# Fitting a minibinder to a Fusobacterium magnesium transporter

How does a small protein cover a surface that mixes oily side chains with charged ones? This site on a Fusobacterium magnesium transporter spans largely hydrophobic helices, along with strands and loops bearing arginine and lysine. A binder must shield nonpolar surface from water without stranding polar groups. Ours has 76 residues, forming two helices joined by a loop.

Target sequence: MISIRKRKNETIIIQNFKNSYFFTFSSVIGAYCILNFLSILRVDINITYKVFLIWFSIPVIIWLRKSYKNEKLILRVFIIVNDKKLTIKTQEMRKSKKDKIIFLKDIKEIVLENDKRKAFNLILKLKNGTEDKTISTDWYVSELRIIKKIILEHKKKGGEV

Starting binder: SFREDLLELTVSFLRKFFSIVAAMEEIQSKDYDDYDFEKDGKEGPRLFDQAKDEFFEYMIQLIALYMKELARQAAQ

A model of the two together, with the target as the first chain:
């Protein structure tokens, strides 16, 4: 989900990431709560089936525990664009990254790419021949198109040379 | 009784879980000016760890409750 705030000299873009770990975790909780509420409402559910359902959850819990140790899981990203530079502040699950600063004059081209490990990335092709793939999205390529448009607008304002 | 214990356990867990979810949503709704990277950036992961721990505790207590009821039924 993306949120945009325009100020006099800068645009602030807020990305909130919903990740597969939280969705899977919530789904397991939902299933257990539904099953227990059906039992409370006196739906005929054999208690043996509930014990089996609990035991089937152990592999899911193990998967969640292993996945939770992934330090690269992204929670929030703040993208601050002015006429000179792009600042990316990333909050990950286990640690905060330092600010990443990219000067708009150093950007040659901005391209949308489909990353095999993520749904989509916004690629910043720099004049020195390197590429930056920091900006991404969970689900919606439209977020990246909006971010690209905002960056290009500020780049144009800051100078066409 | 089993159903009373089950209801109490589940409601207690859900109350705790939704309290944690609400705290996480509060952080996620903060504007750039209100967001403190040191404080809020660490609080999100801490809340997720807390939710995981509450769920594991709920699972352990739930298994114990079901095993107790199975043992009671087997003694009949």
């Amino acid at each position: 989900m993306i949120s945009i705030r325009k100020r006099k000299n800068e645009t602030i873009i807020i990305q909130n990431f919903k990740n597969s770990y939280f969705f899977t975790f919530s789904s397991v909780i939902g299933a257990y709560c539904i099953l227990n509420f059906l039992s409370i409402l006196r739906v005929d559910i054999n208690i043996t089936y509930k014990v089996f359902l609990i035991w089937f959850s152990i592999p899911v819990i193990i998967w969640l525990r292993k996945s939770y140790k992934n330090e690269k899981l992204i929670l929030r990203v703040f993208i601050i664009v002015n006429d000179k530079k792009l600042t990316i502040k990333t909050q990950e699950m286990r640690k905060s990254k330092k600010d990443k600063i990219i000067f708009l004059k150093d950007i040659k081209e901005i391209v949308l790419e489909n990353d095999k490990r993520k749904a989509f990335n916004l690629i910043l092709k720099l004049k020195n021949g390197t590429e930056d793939k920091t900006i991404s999205t969970d689900w919606y390529v439209s977020e990246l198109r909006i971010i690209k448009k905002i960056i290009l607008e500020h780049k144009k304002k800051g100078g066409e040379v | 009784s089993f159903r009373e214990d089950l209801l109490e356990l589940t409601v207690s867990f859900l109350r705790k879980f939704f309290s944690i979810v609400a705290a996480m949503e509060e952080i996620q709704s903060k504007d750039y000016d209100d967001y403190d990277f040191e404080k809020d950036g660490k609080e999100g992961p801490r809340l997720f760890d807390q939710a995981k721990d509450e769920f594991f505790e709920y699972m352990i207590q739930l298994i114990a409750l079901y095993m107790k009821e199975l043992a009671r039924q087997a003694a009949q």

All structures and binding effects here are computed, and none has been measured. Every mutation is in the binder, and each design is compared with the working design, the best so far.

## Tyr32Leu + Glu69Phe

What happens to binding when the binder carries Tyr32Leu + Glu69Phe?

Prediction: Binding probably deteriorates. The loop loses an aromatic ring and helix 2 trades a charge for one. Neither design can be placed reliably on the target, so contacts offer no explanation. The starting binder stays.

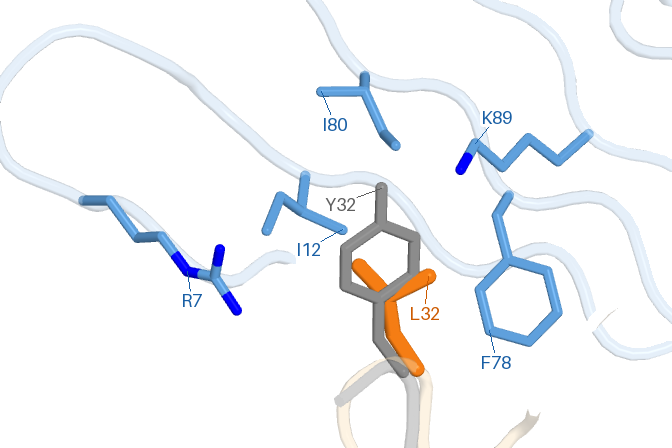
Tyr32Leu, with the old side chain gray, the new one orange, and target Arg7, Ile12, Phe78, Ile80 and Lys89 blue. Throughout, dashed lines are the polar contacts of just the one model drawn; a bond that most other predictions lack is treated as absent in the text.

## Phe37Asn + Phe55Asp

How would you characterise the outcome of Phe37Asn + Phe55Asp?

Prediction: Impaired binding. Two rings on helix 2 give way to small polar groups. Lost hydrophobic surface may be responsible, but no dependable structure supports that inference. Both mutations are dropped.

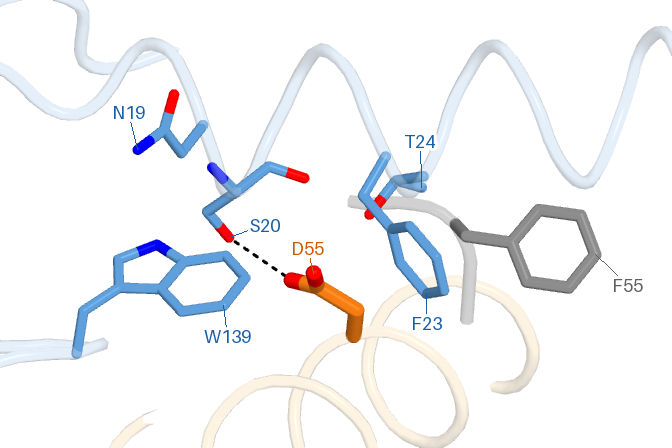
Phe55Asp, with the old binder overlaid on the new pose, beside target Asn19, Ser20, Phe23, Thr24 and Trp139.

## Glu69His

Is the Glu69His design predicted to be the better binder?

Prediction: No, it is comparable. Removing this negative charge from helix 2 leaves the binder's placement uncertain, and the starting sequence remains the working design.

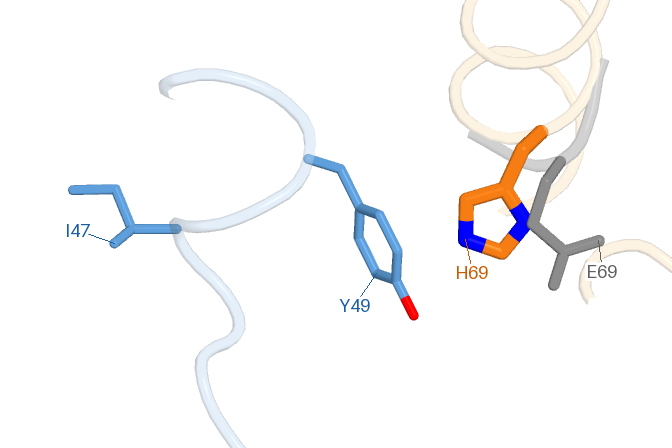
Glu69His with target Ile47 and Tyr49.

## Gly44Leu

Is Gly44Leu likely to strengthen binding?

Prediction: Yes, likely. The binder now adopts a well-defined position, with Leu44 on helix 2 resting against target strand residues Leu75 and Arg76. Leucine offers nonpolar surface that glycine lacks and also favors a helix, so either property could help. Gly44Leu joins the working design.

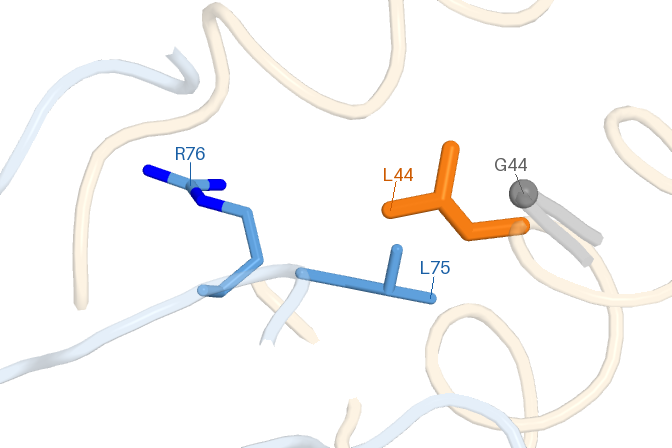
Gly44Leu with target Leu75 and Arg76.

## Phe48Lys

Does the Phe48Lys design hold onto the target as well as before?

Prediction: Yes, just as well. On helix 2, phenylalanine touches target Tyr21, Phe22, Leu73 and Met93. Lysine meets target Leu75 and Met93, presumably through its hydrocarbon stem, so the ring appears dispensable. Like any tie, this design is set aside.

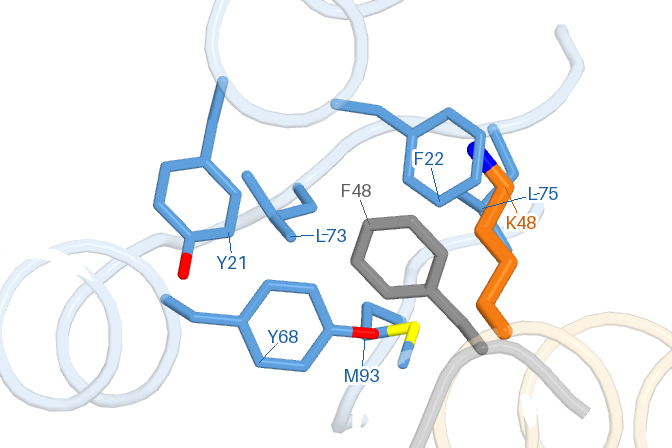
Phe48Lys with target Tyr21, Phe22, Leu73, Leu75 and Met93.

## Phe13Gln

Would Phe13Gln leave binding unaffected?

Prediction: Yes, essentially unaffected. On helix 1, phenylalanine leans on target Ile29, whereas glutamine only grazes target Val28. Among other shifts, binder Glu25 gains a salt bridge to target Lys18, which may compensate. The binder keeps Phe13.

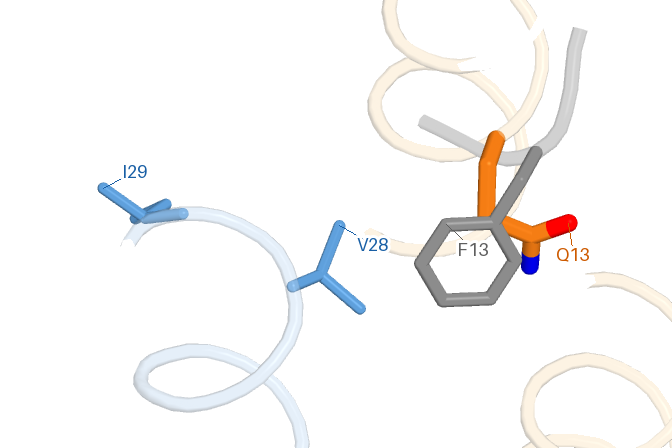
Phe13Gln with target Val28 and Ile29.

## Pro45Glu + Phe56Glu

What happens to binding with Pro45Glu + Phe56Glu?

Prediction: It probably stays level. On helix 2, position 45 loses target Leu75, keeps Met93 and gains a hydrogen bond to the target's Arg94 backbone. Position 56 loses target Ile61 but forms a salt bridge with target Arg65. Polar bonds seem to offset lost packing, and neither mutation is kept.

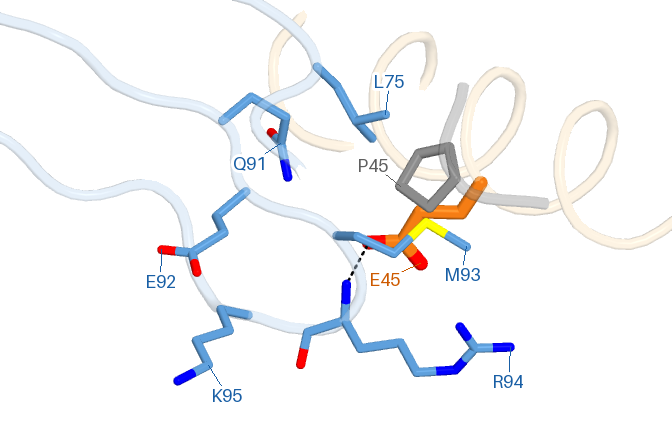
Pro45Glu with target Leu75, Gln91, Met93 and Arg94.

## Tyr32Trp

How would you describe binding after Tyr32Trp?

Prediction: Severely impaired. The binder's loop tyrosine nestles among target Ile12, Phe78, Ile80 and Lys89, hydrogen bonding to the lysine. With tryptophan, no reliable complex emerges, perhaps because the larger ring cannot fit against these strands. Tyrosine stays.

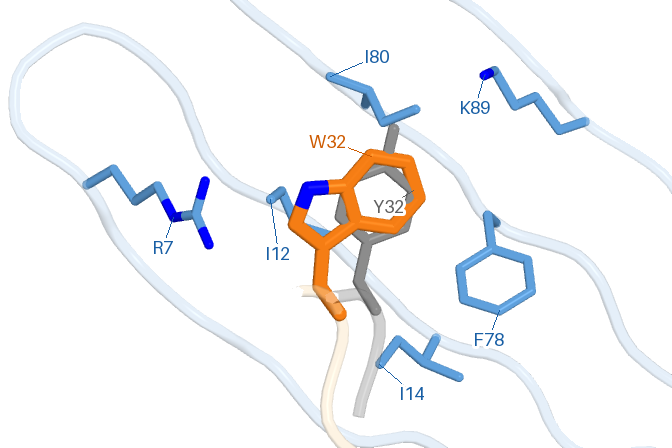
Tyr32Trp with target Ile12, Ile14, Phe78, Ile80 and Lys89.

## Met67Val

Is the Met67Val design expected to bind better?

Prediction: No, about equally well. This helix 2 methionine only brushes target Ile54, and valine finds no lasting partner, so there seems little to lose. The working design is unchanged.

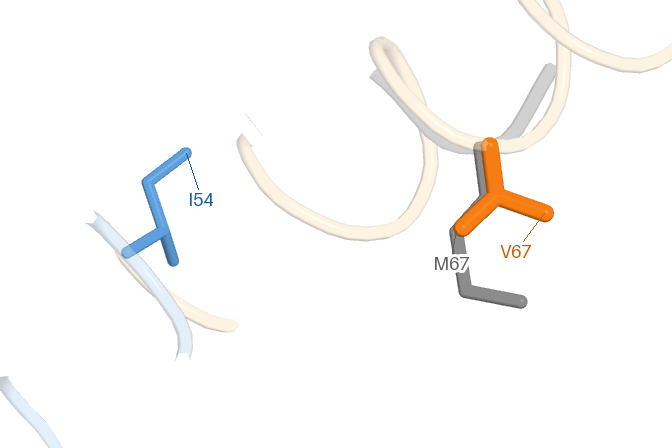
Met67Val with target Ile54.

## Asp33Lys

Is Asp33Lys likely to strengthen binding?

Prediction: No, it probably weakens it greatly. Asp33 in the binder's loop forms a salt bridge with target Arg7. Lysine would turn that attraction into repulsion, which may explain why the binder no longer settles into a clear position. Aspartate stays.

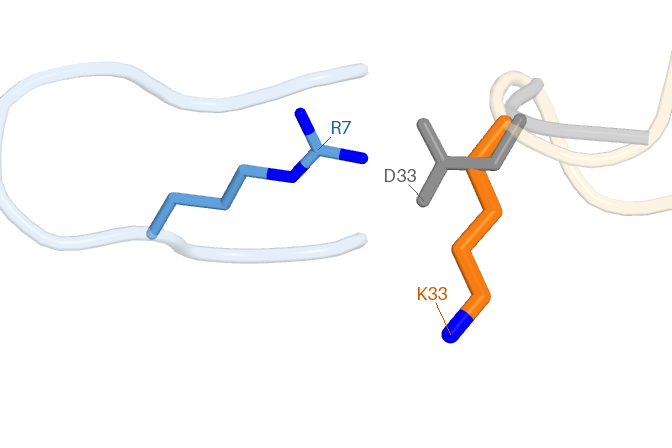
Asp33Lys with target Arg7.

## Met59Thr

Does the binder hold on as well with Met59Thr?

Prediction: Yes, just as well. Methionine reaches from helix 2 to target Tyr32, Ser57, Val60 and Ile61, while threonine retains only the last. The contacts do not explain why this loss is tolerated. The working design keeps Met59.

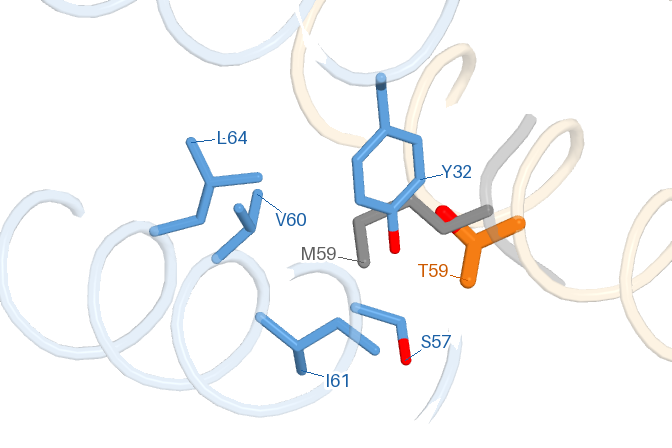
Met59Thr with target Tyr32, Ser57, Val60, Ile61 and Leu64.

## Leu62Phe + Leu70Pro

Is it true that Leu62Phe + Leu70Pro would leave binding unaffected?

Prediction: Yes, essentially. Position 62 trades target Tyr32 for Ile40 while staying against Asn36, and position 70 loses target Ile47 but keeps Lys50. Proline usually disrupts helices, though it may cost little near the end of helix 2. Neither mutation is adopted.

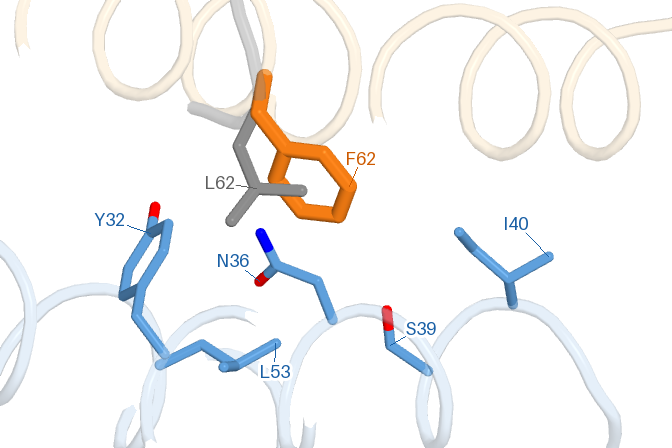
Leu62Phe with target Tyr32, Asn36, Ser39, Ile40 and Leu53.

## Phe48Ile

What happens to binding when the binder carries Phe48Ile?

Prediction: Binding probably improves. Isoleucine sits against target Leu75 and Met93, giving up the ring's contacts with target Tyr21, Phe22 and Leu73. Lysine reaches the same partners without a gain, so a compact, uncharged side chain may suit this oily patch better. Phe48Ile joins Gly44Leu in the working design.

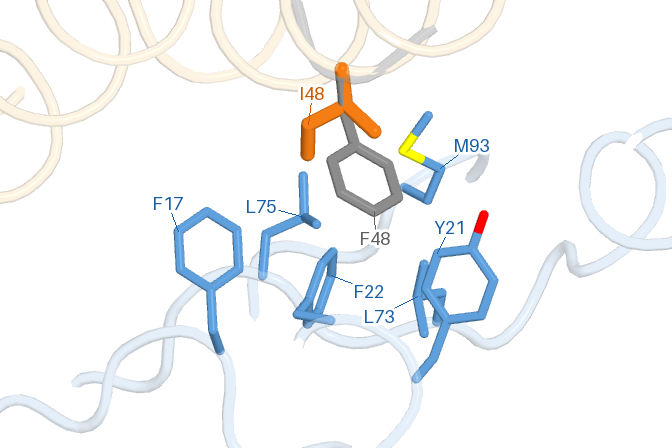
Phe48Ile with target Tyr21, Phe22, Leu73, Leu75 and Met93.

## Ile27Glu + Leu44Met

How would you characterise the outcome of Ile27Glu + Leu44Met?

Prediction: Impaired binding. Position 27 on helix 1 loses its backbone hydrogen bond to target Arg76, and Met44 touches target Leu75 but no longer that arginine. Either loss could be responsible, and both mutations are discarded.

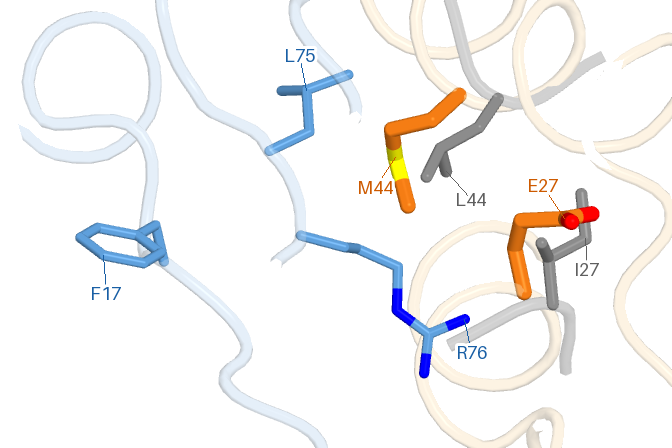
Ile27Glu + Leu44Met with target Phe17, Leu75 and Arg76.

## Arg3Glu

Is the Arg3Glu design predicted to be the better binder?

Prediction: No, it is comparable. Arg3 on helix 1 hydrogen bonds to the backbone of target Ile40 but lies against positively charged target Arg42. Glutamate removes both the bond and the repulsion, effects that may cancel. Arg3 remains.

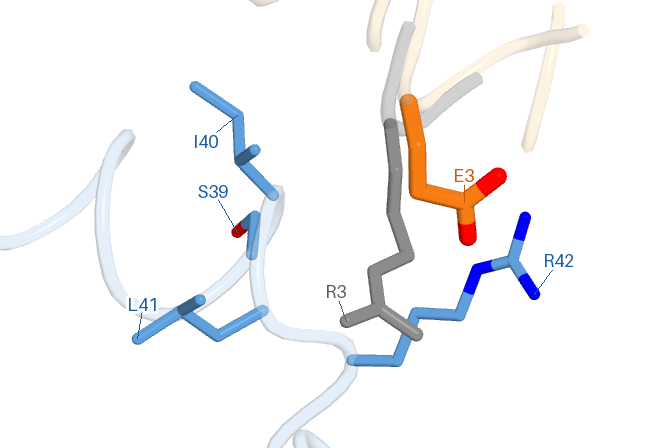
Arg3Glu with target Ser39, Ile40, Leu41 and Arg42.

## Tyr32Leu

Is Tyr32Leu alone likely to strengthen binding?

Prediction: No, it is probably neutral. Leucine preserves the loop's packing against target Ile12, Phe78 and Ile80, so the lost hydrogen bond to target Lys89 appears optional. This casts suspicion on Glu69Phe in the earlier pair, although the surrounding sequence differs. Tyrosine stays.

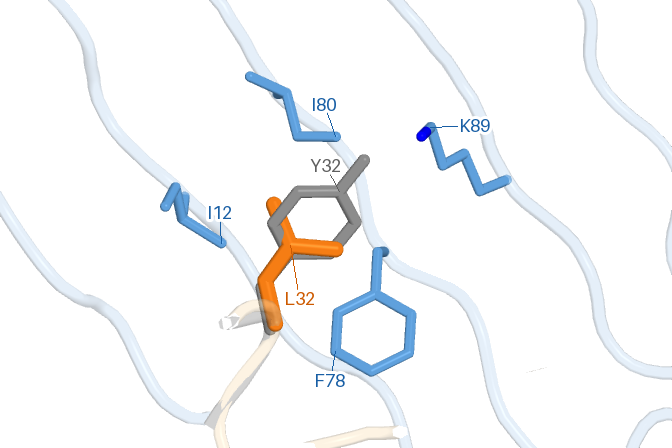
Tyr32Leu with target Ile12, Phe78, Ile80 and Lys89.

## Tyr35Gln

Does the Tyr35Gln design hold onto the target as well as before?

Prediction: No, it holds on less well. This loop tyrosine lies against target Arg76 and Phe78. Glutamine still touches the phenylalanine and hydrogen bonds to the arginine, but binder Ile27, Gln28 and Lys30 lose their backbone bonds to that arginine. The ring may hold it in position for them. Tyr35 is retained.

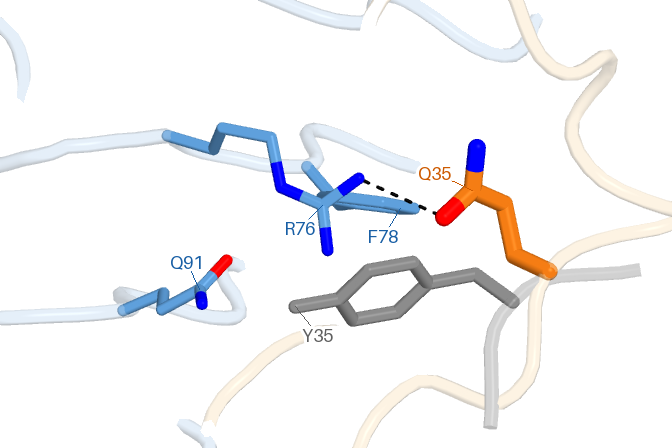
Tyr35Gln with target Arg76, Phe78 and Gln91.

## Phe56Met + Leu62Ser

Would Phe56Met + Leu62Ser leave binding unaffected?

Prediction: No, binding would rise substantially. On helix 2, Met56 keeps the ring's contacts with target Ile61, Leu64 and Arg65. Ser62 stays against target Tyr32 and hydrogen bonds to target Asn36, which leucine merely touches. Binder Phe2, Tyr58 and Ile63 also gain contacts with target Ser39, Cys33 and Ile54, respectively. A flexible side chain and a small polar one may let the helices fit more closely, but neither can be credited alone. Both are kept.

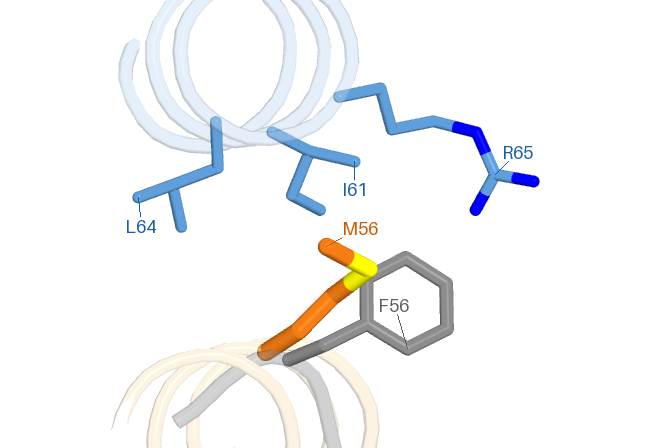
Phe56Met with target Ile61, Leu64 and Arg65.

## What this target wants from a binder

The best design carries Gly44Leu + Phe48Ile + Phe56Met + Leu62Ser. It is predicted to bind far better than the start, with a confidently modelled interface.

Final binder: SFREDLLELTVSFLRKFFSIVAAMEEIQSKDYDDYDFEKDGKELPRLIDQAKDEFMEYMIQSIALYMKELARQAAQ

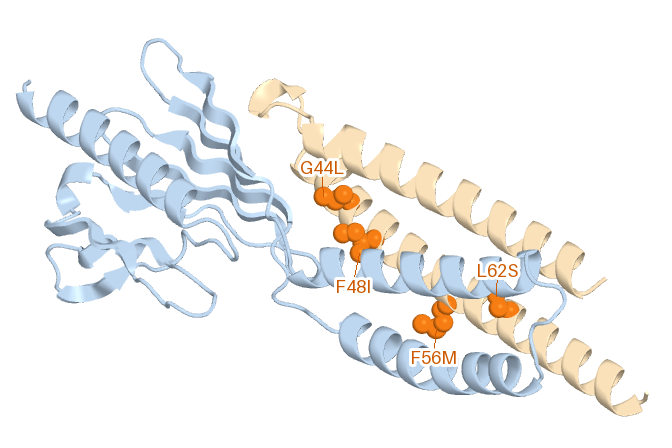
The final complex, with the target pale blue, the binder pale orange and the mutated side chains as orange spheres.

In the binder's loop, the predictions favor tyrosine or leucine at 32 against the target's hydrophobic strand residues, aspartate at 33 opposite target Arg7, and tyrosine at 35 beside target Arg76.

Along helix 2, they favor leucine at 44 and isoleucine at 48, both against target Leu75. Against the target's helices, they favor flexible, nonpolar methionine at 56 together with small, polar serine at 62. Binder Phe37 and Phe55 cover strand and helix surfaces in the final model and seem worth preserving, while positions 3, 13, 59 and 67 tolerate the substitutions tried.

The predictions argue most strongly against tryptophan at 32 and lysine at 33. They also disfavor glycine at 44, making 37 and 55 polar together, and mutations that cost the binder its backbone hydrogen bonds to target Arg76.